Case study: a three-helix minibinder against the bacterial ribosomal protein bL9

Target, large ribosomal subunit protein bL9: MKVILLRDIETLGQAGEIVQVAAGYARNFLIPNRQAMLASDTNVAQFETQRRQHEATAEREQRGAQQQAAELEKASLTAQVRVGEGDRLFGSVTTQNIVDLLKEQGHDIDRRSIHLEEPIRELGVYNIEVQLHSSVKATVKLWVVKE
Starting minibinder, the first working design: SKSPKDLIIEQLRKVKAEVKEAAKKSKGSPKAKERAYIKILIKYGFKLEDEVKKQYGDKVDMQPVIKKYLTHGAEIVEKAGKADFDKIVKKILQ

Folding the sequences together gives this model.
Amino acid sequence: MKVILLRDIETLGQAGEIVQVAAGYARNFLIPNRQAMLASDTNVAQFETQRRQHEATAEREQRGAQQQAAELEKASLTAQVRVGEGDRLFGSVTTQNIVDLLKEQGHDIDRRSIHLEEPIRELGVYNIEVQLHSSVKATVKLWVVKE
Amino acid sequence: SKSPKDLIIEQLRKVKAEVKEAAKKSKGSPKAKERAYIKILIKYGFKLEDEVKKQYGDKVDMQPVIKKYLTHGAEIVEKAGKADFDKIVKKILQ
């Protein structure tokens, strides 16, 4: 009996795989416990169509992220900041400031995609990592200079 | 090879000369002039970073070098290239 796995099962395969199992095992355990579903010709065809659509969407998203990363890495951001005594910033450069700078250059980036351990409090040059996709990161140069 | 401080001084000398030249030719608001001078400062900042990497690779921490460059470069930009460069060099070498 062919079944489509609804979850990862170590002895059988990964979620979404179509596997051959003993009919009693499928009928009395896997299907009733919602760990698999019957792989009828209609269910298999529909599942394969949905899988191909998901894979095509994921590939388009990754290619889009890769192209966005290439454009971002050409950018150089400049933050002009006020400094007090001893060249310490009166405030800090935050993730939101970086989002705003990116938007001024035509890049609309979610603040949660920017990796910044701590707000920046010193003049300098910083390599800001932006997570555009689970497998795609970009590095953007940020110059923090005195106003 | 030149020390990191010598590399800073070398680039700041170029910043001073180019900012002073730009100040002679510039038209526009004080903010527009400042933006132009900051672009010059950043241009030579990239060259400083490249030169430090070329001579030292990863053996020198780039952040203190760039911070010192920007700190003293800000004075040059602020004074439109008319800063007393000998005093700036003395501060860098301290």
């Amino acid at each position: 009996m062919k079944v489509i796995l609804l979850r990862d099962i170590e002895t059988l395969g990964q979620a979404g795989e179509i596997v051959q199992v003993a009919a009693g095992y499928a009928r009395n355990f896997l299907i009733p416990n919602r760990q698999a579903m019957l792989a009828s010709d209609t269910n298999v065809a529909q599942f394969e169509t949905q899988r191909r659509q998901h894979e095509a969407t994921a590939e388009r998203e990754q290619r889009g992220a890769q192209q966005q990363a290439a454009e971002l890495e050409k950018a150089s951001l400049t933050a002009q900041v006020r400094v007090g005594e001893g060249d310490r910033l009166f405030g800090s450069v935050t993730t939101q400031n970086i989002v705003d700078l990116l938007k001024e250059q035509g890049h609309d980036i979610d603040r949660r995609s920017i990796h910044l351990e701590e707000p920046i409090r010193e003049l300098g040059v910083y390599n800001i990592e932006v997570q555009l996709h689970s497998s795609v990161k970009a590095t953007v140069k940020l110059w923090v200079v005195k106003e | 090879s030149k020390s990191p401080k010598d590399l800073i001084i070398e680039q700041l000398r170029k910043v001073k000369a180019e900012v002073k030249e730009a100040a002679k030719k510039s038209k526009g608001s004080p903010k527009a002039k400042e933006r132009a001078y900051i672009k010059i400062l950043i241009k030579y900042g990239f060259k400083l970073e490249d030169e430090v990497k070329k001579q030292y690779g990863d053996k020198v921490d780039m952040q203190p070098v760039i911070k010192k460059y920007l700190t003293h470069g800000a004075e040059i930009v602020e004074k439109a290239g008319k800063a007393d460069f000998d005093k700036i060099v003395k501060k860098i070498l301290q």

The structures and outcomes described here are all computed; no effect has been put to an experimental test, and each is a model's prediction.

1. The first variant was K67W/T71K, both on the binder's helix 3. In the working design, K67 formed a salt bridge with target E122, and T71 rested against target D87. The variant is expected to be a much weaker binder, so the working design was kept. The model no longer placed the binder with confidence, leaving no new contacts to read. Tryptophan cannot replace lysine's charge opposite E122, which may be part of the reason, but the pair does not show how much each substitution contributed.

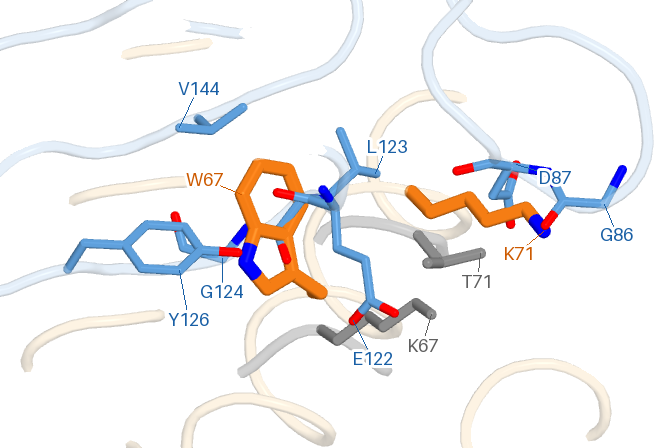
K67W/T71K laid onto the earlier design's pose, with the old side chains in gray, the new ones in orange and target residues including D87, E122 and L123 in blue. In every panel, a dashed line is a polar contact in that particular model; the text follows the consensus of the predictions, so the two can differ.

2. Next came G45D/Q63M. G45, on helix 2, made only slight contact with target W143. Q63, on helix 3, used its side chain to hydrogen-bond to the backbone of target V125. Predicted binding was greatly reduced, and the working design did not change. Again the model found no dependable placement. Methionine cannot make the hydrogen bond that glutamine made, a plausible source of loss, though the aspartate at 45 may have mattered as much.

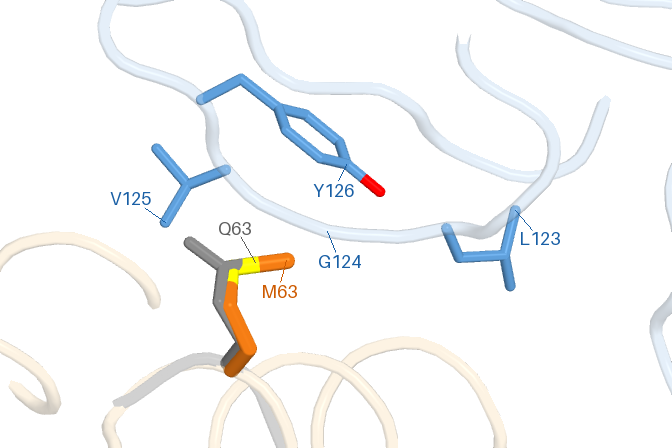
Q63M laid onto the earlier design's pose, with target residues L123, G124, V125 and Y126.

3. The variant E34H/E78Q changed two glutamates at the edge of the interface. E34, on helix 2, lay near target Q80 and E147 with little real contact; E78, on helix 3, was similarly loose beside target K146. The modelled interaction got much stronger, and the variant became the new working design. H34 now rested against E147, Q78 had no steady contact with the target, and the unchanged F46 gained contact with target S76. Removing a negative charge from beside E147 probably helped at position 34. The contacts do not explain what Q78 contributed, and the two substitutions were not tested apart.

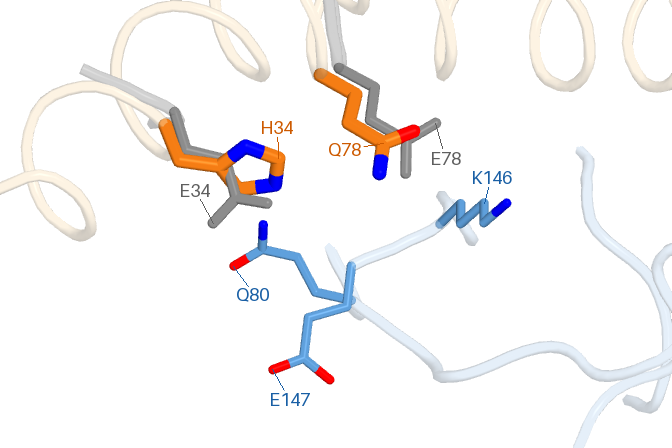
E34H/E78Q, with target residues Q80, K146 and E147.

4. T71I returned to helix 3, where T71 sat against target D87. The substitution exchanged a small polar side chain for a larger, apolar one. It is expected to hurt binding badly, and the working design, with H34 and Q78, was retained. No reliable placement emerged. An apolar side chain is a poor partner for the charged D87, which is the likeliest reason.

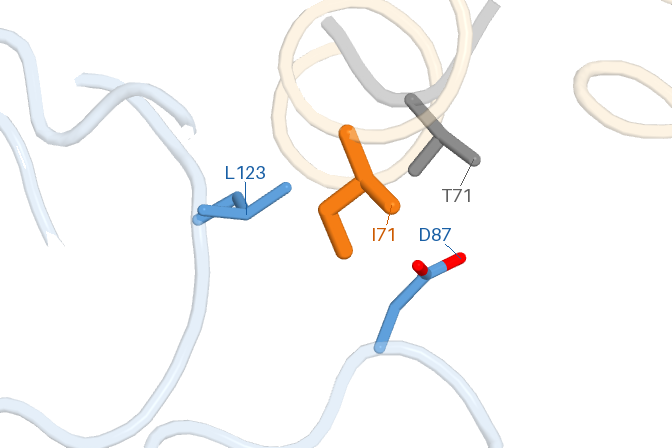
T71I laid onto the earlier design's pose, with target residues D87 and L123.

5. I66V/L70V shortened two apolar side chains on helix 3. I66 touched target G124, V125 and W143, while L70 touched L123, G124, W143 and V145. The variant is predicted to be a far weaker binder, and the working design stood. The model lost its confident placement of the complex. Each valine offers less apolar surface than the residue it replaced, so the helix probably covered this patch less well; the separate shares of the two substitutions are unknown.

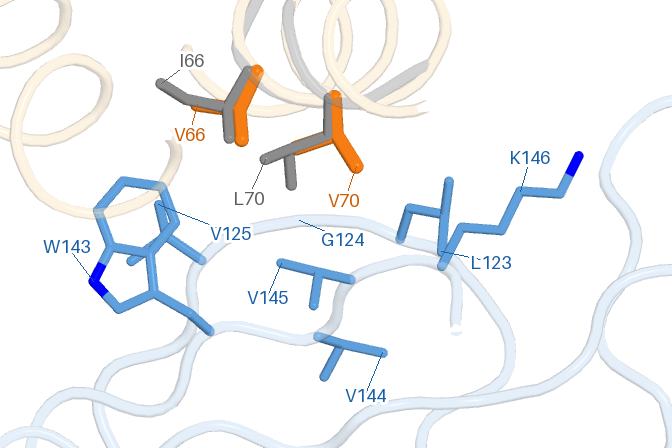
I66V/L70V laid onto the earlier design's pose, with target residues including L123, G124, V125, W143 and V145.

6. T71N tried a different polar side chain at position 71, again in place of the threonine resting against target D87. Predicted binding was essentially unchanged, and the variant was not carried forward. N71 kept the contact with D87 and added a hydrogen bond to it. Asparagine, like threonine, is polar and uncharged, which may be why it was tolerated; the contacts do not show why the extra bond brought no gain.

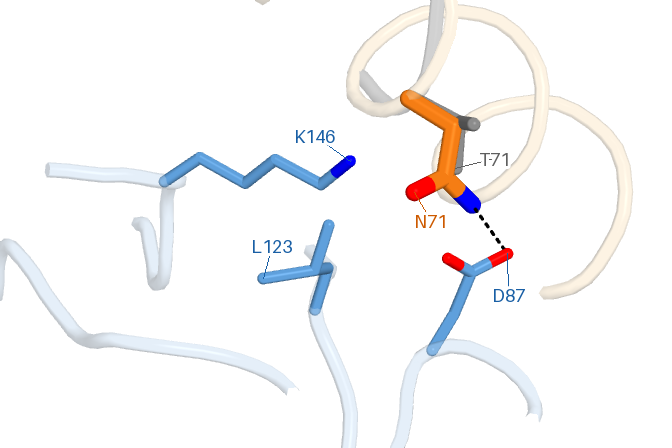
T71N, with target residues D87, L123 and K146.

7. I42Y placed an aromatic residue in the middle of helix 2. I42 had been in contact with target T78 and W143. The modelled interaction became much weaker, and the working design was unaltered. No trustworthy placement was obtained, so any new contacts are unknown. Tyrosine is considerably bulkier than isoleucine and was probably too large for the space there.

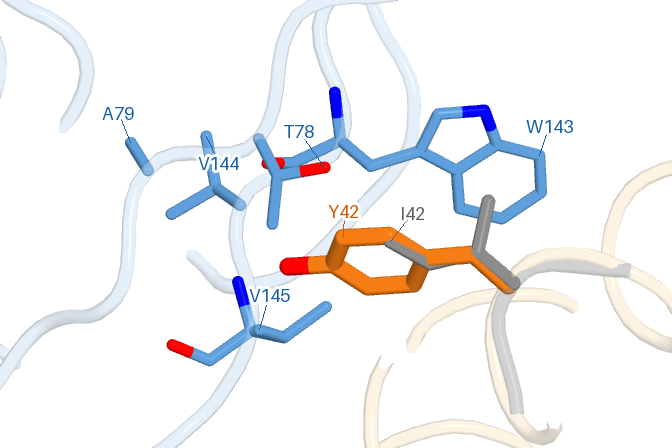
I42Y laid onto the earlier design's pose, with target residues including T78, W143 and V145.

8. K67Q tested position 67 by itself. K67 formed the salt bridge with target E122, and glutamine is a polar side chain of similar length but without the charge. The variant is expected to be a much weaker binder, and lysine stayed in the working design. The model could not settle on a placement. With only this residue altered, the result suggests that the positive charge opposite E122 matters, and not merely a long polar side chain.

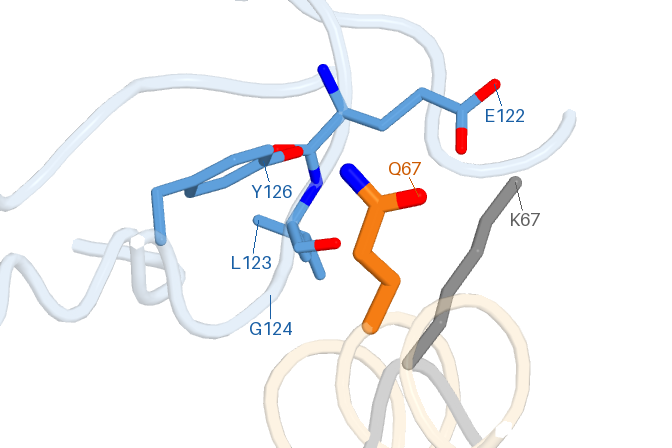
K67Q laid onto the earlier design's pose, with target residues E122, L123, G124 and Y126.

9. F46D replaced a large aromatic side chain on helix 2 with a small, negatively charged one. F46 had been in contact with target S76 and W143. Predicted binding improved, and D46 entered the working design alongside H34 and Q78. D46 formed a salt bridge with target K141 and kept contact with W143, while the unchanged T71 gained a hydrogen bond to D87. The attraction between D46 and the positively charged K141 likely accounts for much of the gain.

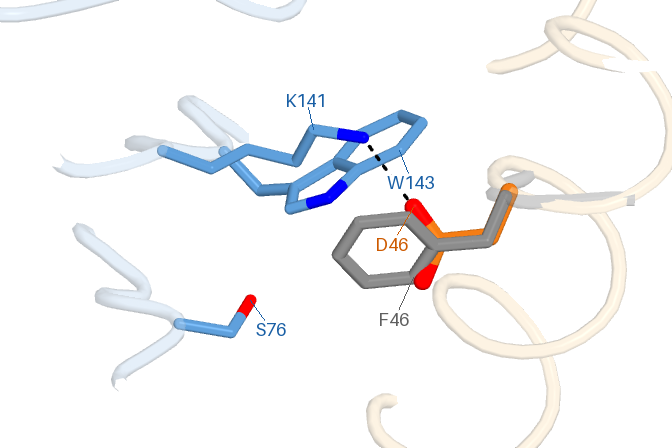
F46D, with target residues S76, K141 and W143.

10. L70R put a long, positively charged side chain on helix 3. L70 lay against target L123, G124, W143 and V145. The substitution is expected to hurt severely, and the working design remained in place. The model offered no confident arrangement. A charged side chain is poorly suited to a largely apolar patch, and this probably explains the loss.

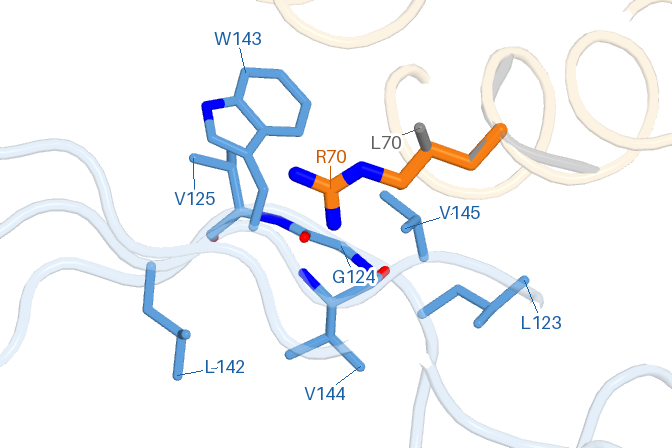
L70R laid onto the earlier design's pose, with target residues including L123, G124, W143 and V145.

11. I42A/E49L altered two helix 2 positions. I42 touched target T78 and W143, and E49 formed a salt bridge with target K141. Predicted binding was sharply reduced, so neither substitution was kept. A42 still met W143 but lost T78, and L49 lay against V125 and W143 instead of pairing with K141. Elsewhere, I38 made contact with T78 and Q80, and D46 gained a hydrogen bond to S76 but lost its contact with W143. I66 also lost W143, and K67 lost its salt bridge with E122. Losing charge pairing probably contributed, but the two substitutions cannot be judged separately.

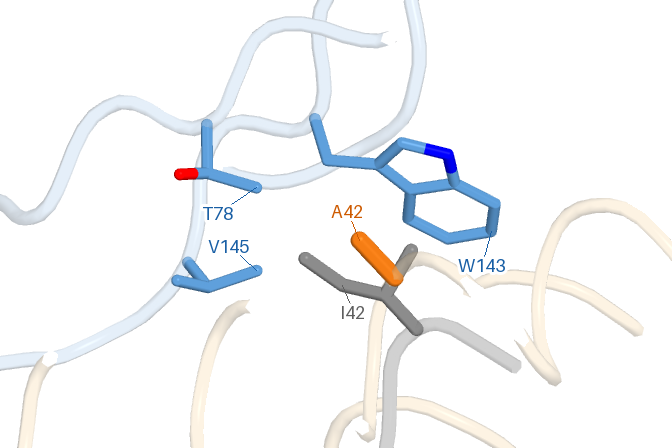
I42A, with target residues T78, W143 and V145.

12. I66L exchanged one apolar residue for another of equal size. I66, on helix 3, touched target G124, V125 and W143. The variant is predicted to be a weaker binder, though the drop was not among the largest, and isoleucine stayed in the working design. L66 kept only V125. Since size and polarity are matched, the different shape of the side chain is the likely cause.

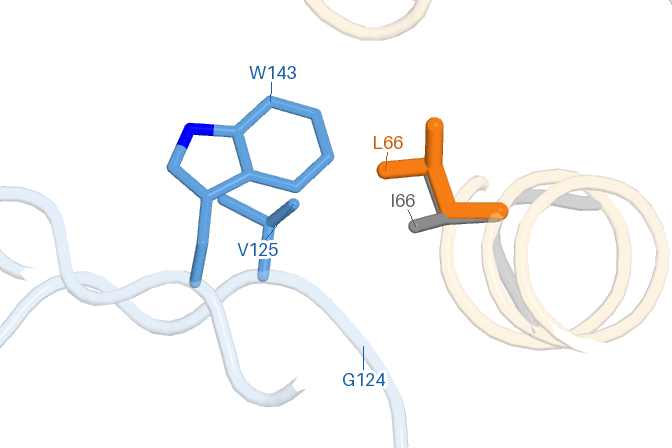
I66L, with target residues G124, V125 and W143.

13. A74I enlarged a small apolar side chain on helix 3, where A74 rested against target K146. The modelled interaction weakened plainly, and alanine was retained. I74 still touched K146. The binder's H34 gained a hydrogen bond to target Q80, and its Q78 gained one to the backbone of target E147. These contacts do not explain the loss; if anything, they would suggest the opposite.

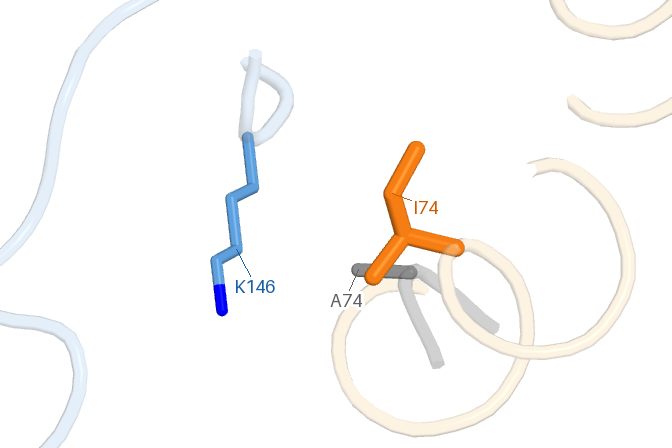
A74I, with target residue K146.

14. L70M kept position 70 apolar and about the same size. L70 was in contact with target L123, G124, W143 and V145. Binding is expected to be much weaker, and the working design was again left as it was. M70 held on to W143 and V145 but lost L123 and G124. Methionine's unbranched side chain probably fills this site less well than leucine's.

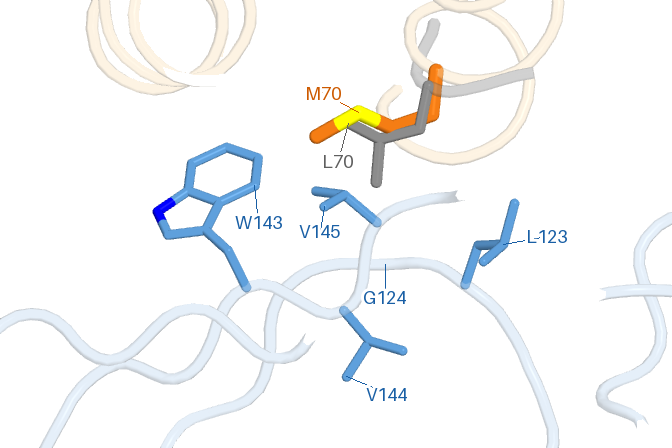
L70M, with target residues L123, G124, W143, V144 and V145.

15. D46S/K67M altered one charged residue on each of two helices. D46 formed a salt bridge with target K141 and touched W143, and K67 formed a salt bridge with target E122. The variant is predicted to bind far more weakly, so both charged residues stayed. S46 kept only slight contact with W143, M67 lay against E122 without a salt bridge, and I66 lost W143. The loss of two charge pairs is the likely reason, though their shares cannot be divided here.

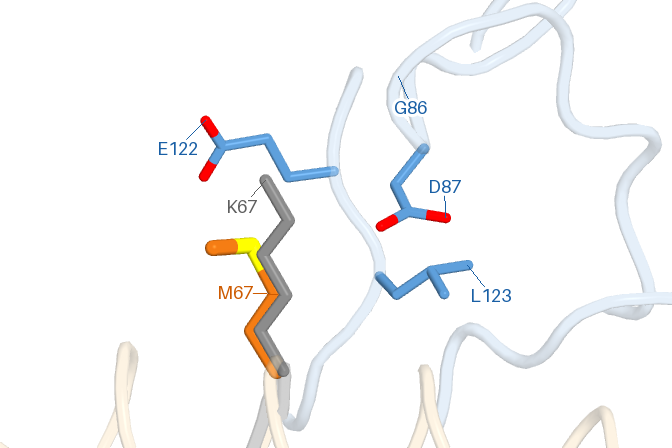
K67M, with target residues G86, D87, E122 and L123.

The best design overall is therefore the starting sequence with E34H, F46D and E78Q, and it is expected to be a much stronger binder than the start.

Final design: SKSPKDLIIEQLRKVKAEVKEAAKKSKGSPKAKHRAYIKILIKYGDKLEDEVKKQYGDKVDMQPVIKKYLTHGAEIVQKAGKADFDKIVKKILQ

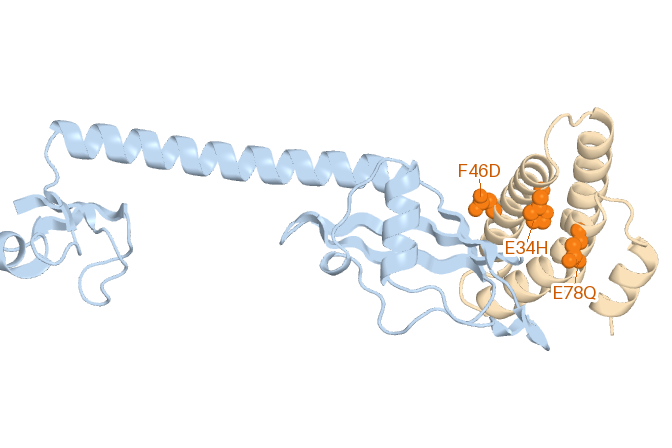
The whole final complex, with the target in pale blue, the binder in pale orange and the side chains that differ from the start as orange spheres.

What this target wants from a binder

The predictions favor an apolar center flanked by well-matched charges. On helix 3, L70 should stay leucine: arginine and methionine each did badly alone. I66 is best left as isoleucine, since even leucine cost predicted binding. On helix 2, I42 suits an apolar side chain of middling size; tyrosine was expected to hurt badly, while alanine was tried only together with E49L.

Around that center, the target's charges call for opposite ones. K67 should keep its positive charge facing E122, as the glutamine variant showed most clearly. A negative charge at 46 suits K141, and E49 pairs with the same lysine, although its replacement was never tested alone. Position 71, beside D87, favors a small polar side chain: threonine and asparagine were about equal, and isoleucine was much worse. Position 74 favors small alanine over isoleucine.

Some lessons remain open. Replacing the glutamates at 34 and 78 together was strongly favored, but which one mattered is unknown. The roles of G45 and Q63 are similarly unresolved. The main things to avoid are apolar residues facing the target's charges, charged residues against its apolar patch, and the assumption that an added contact must improve predicted binding.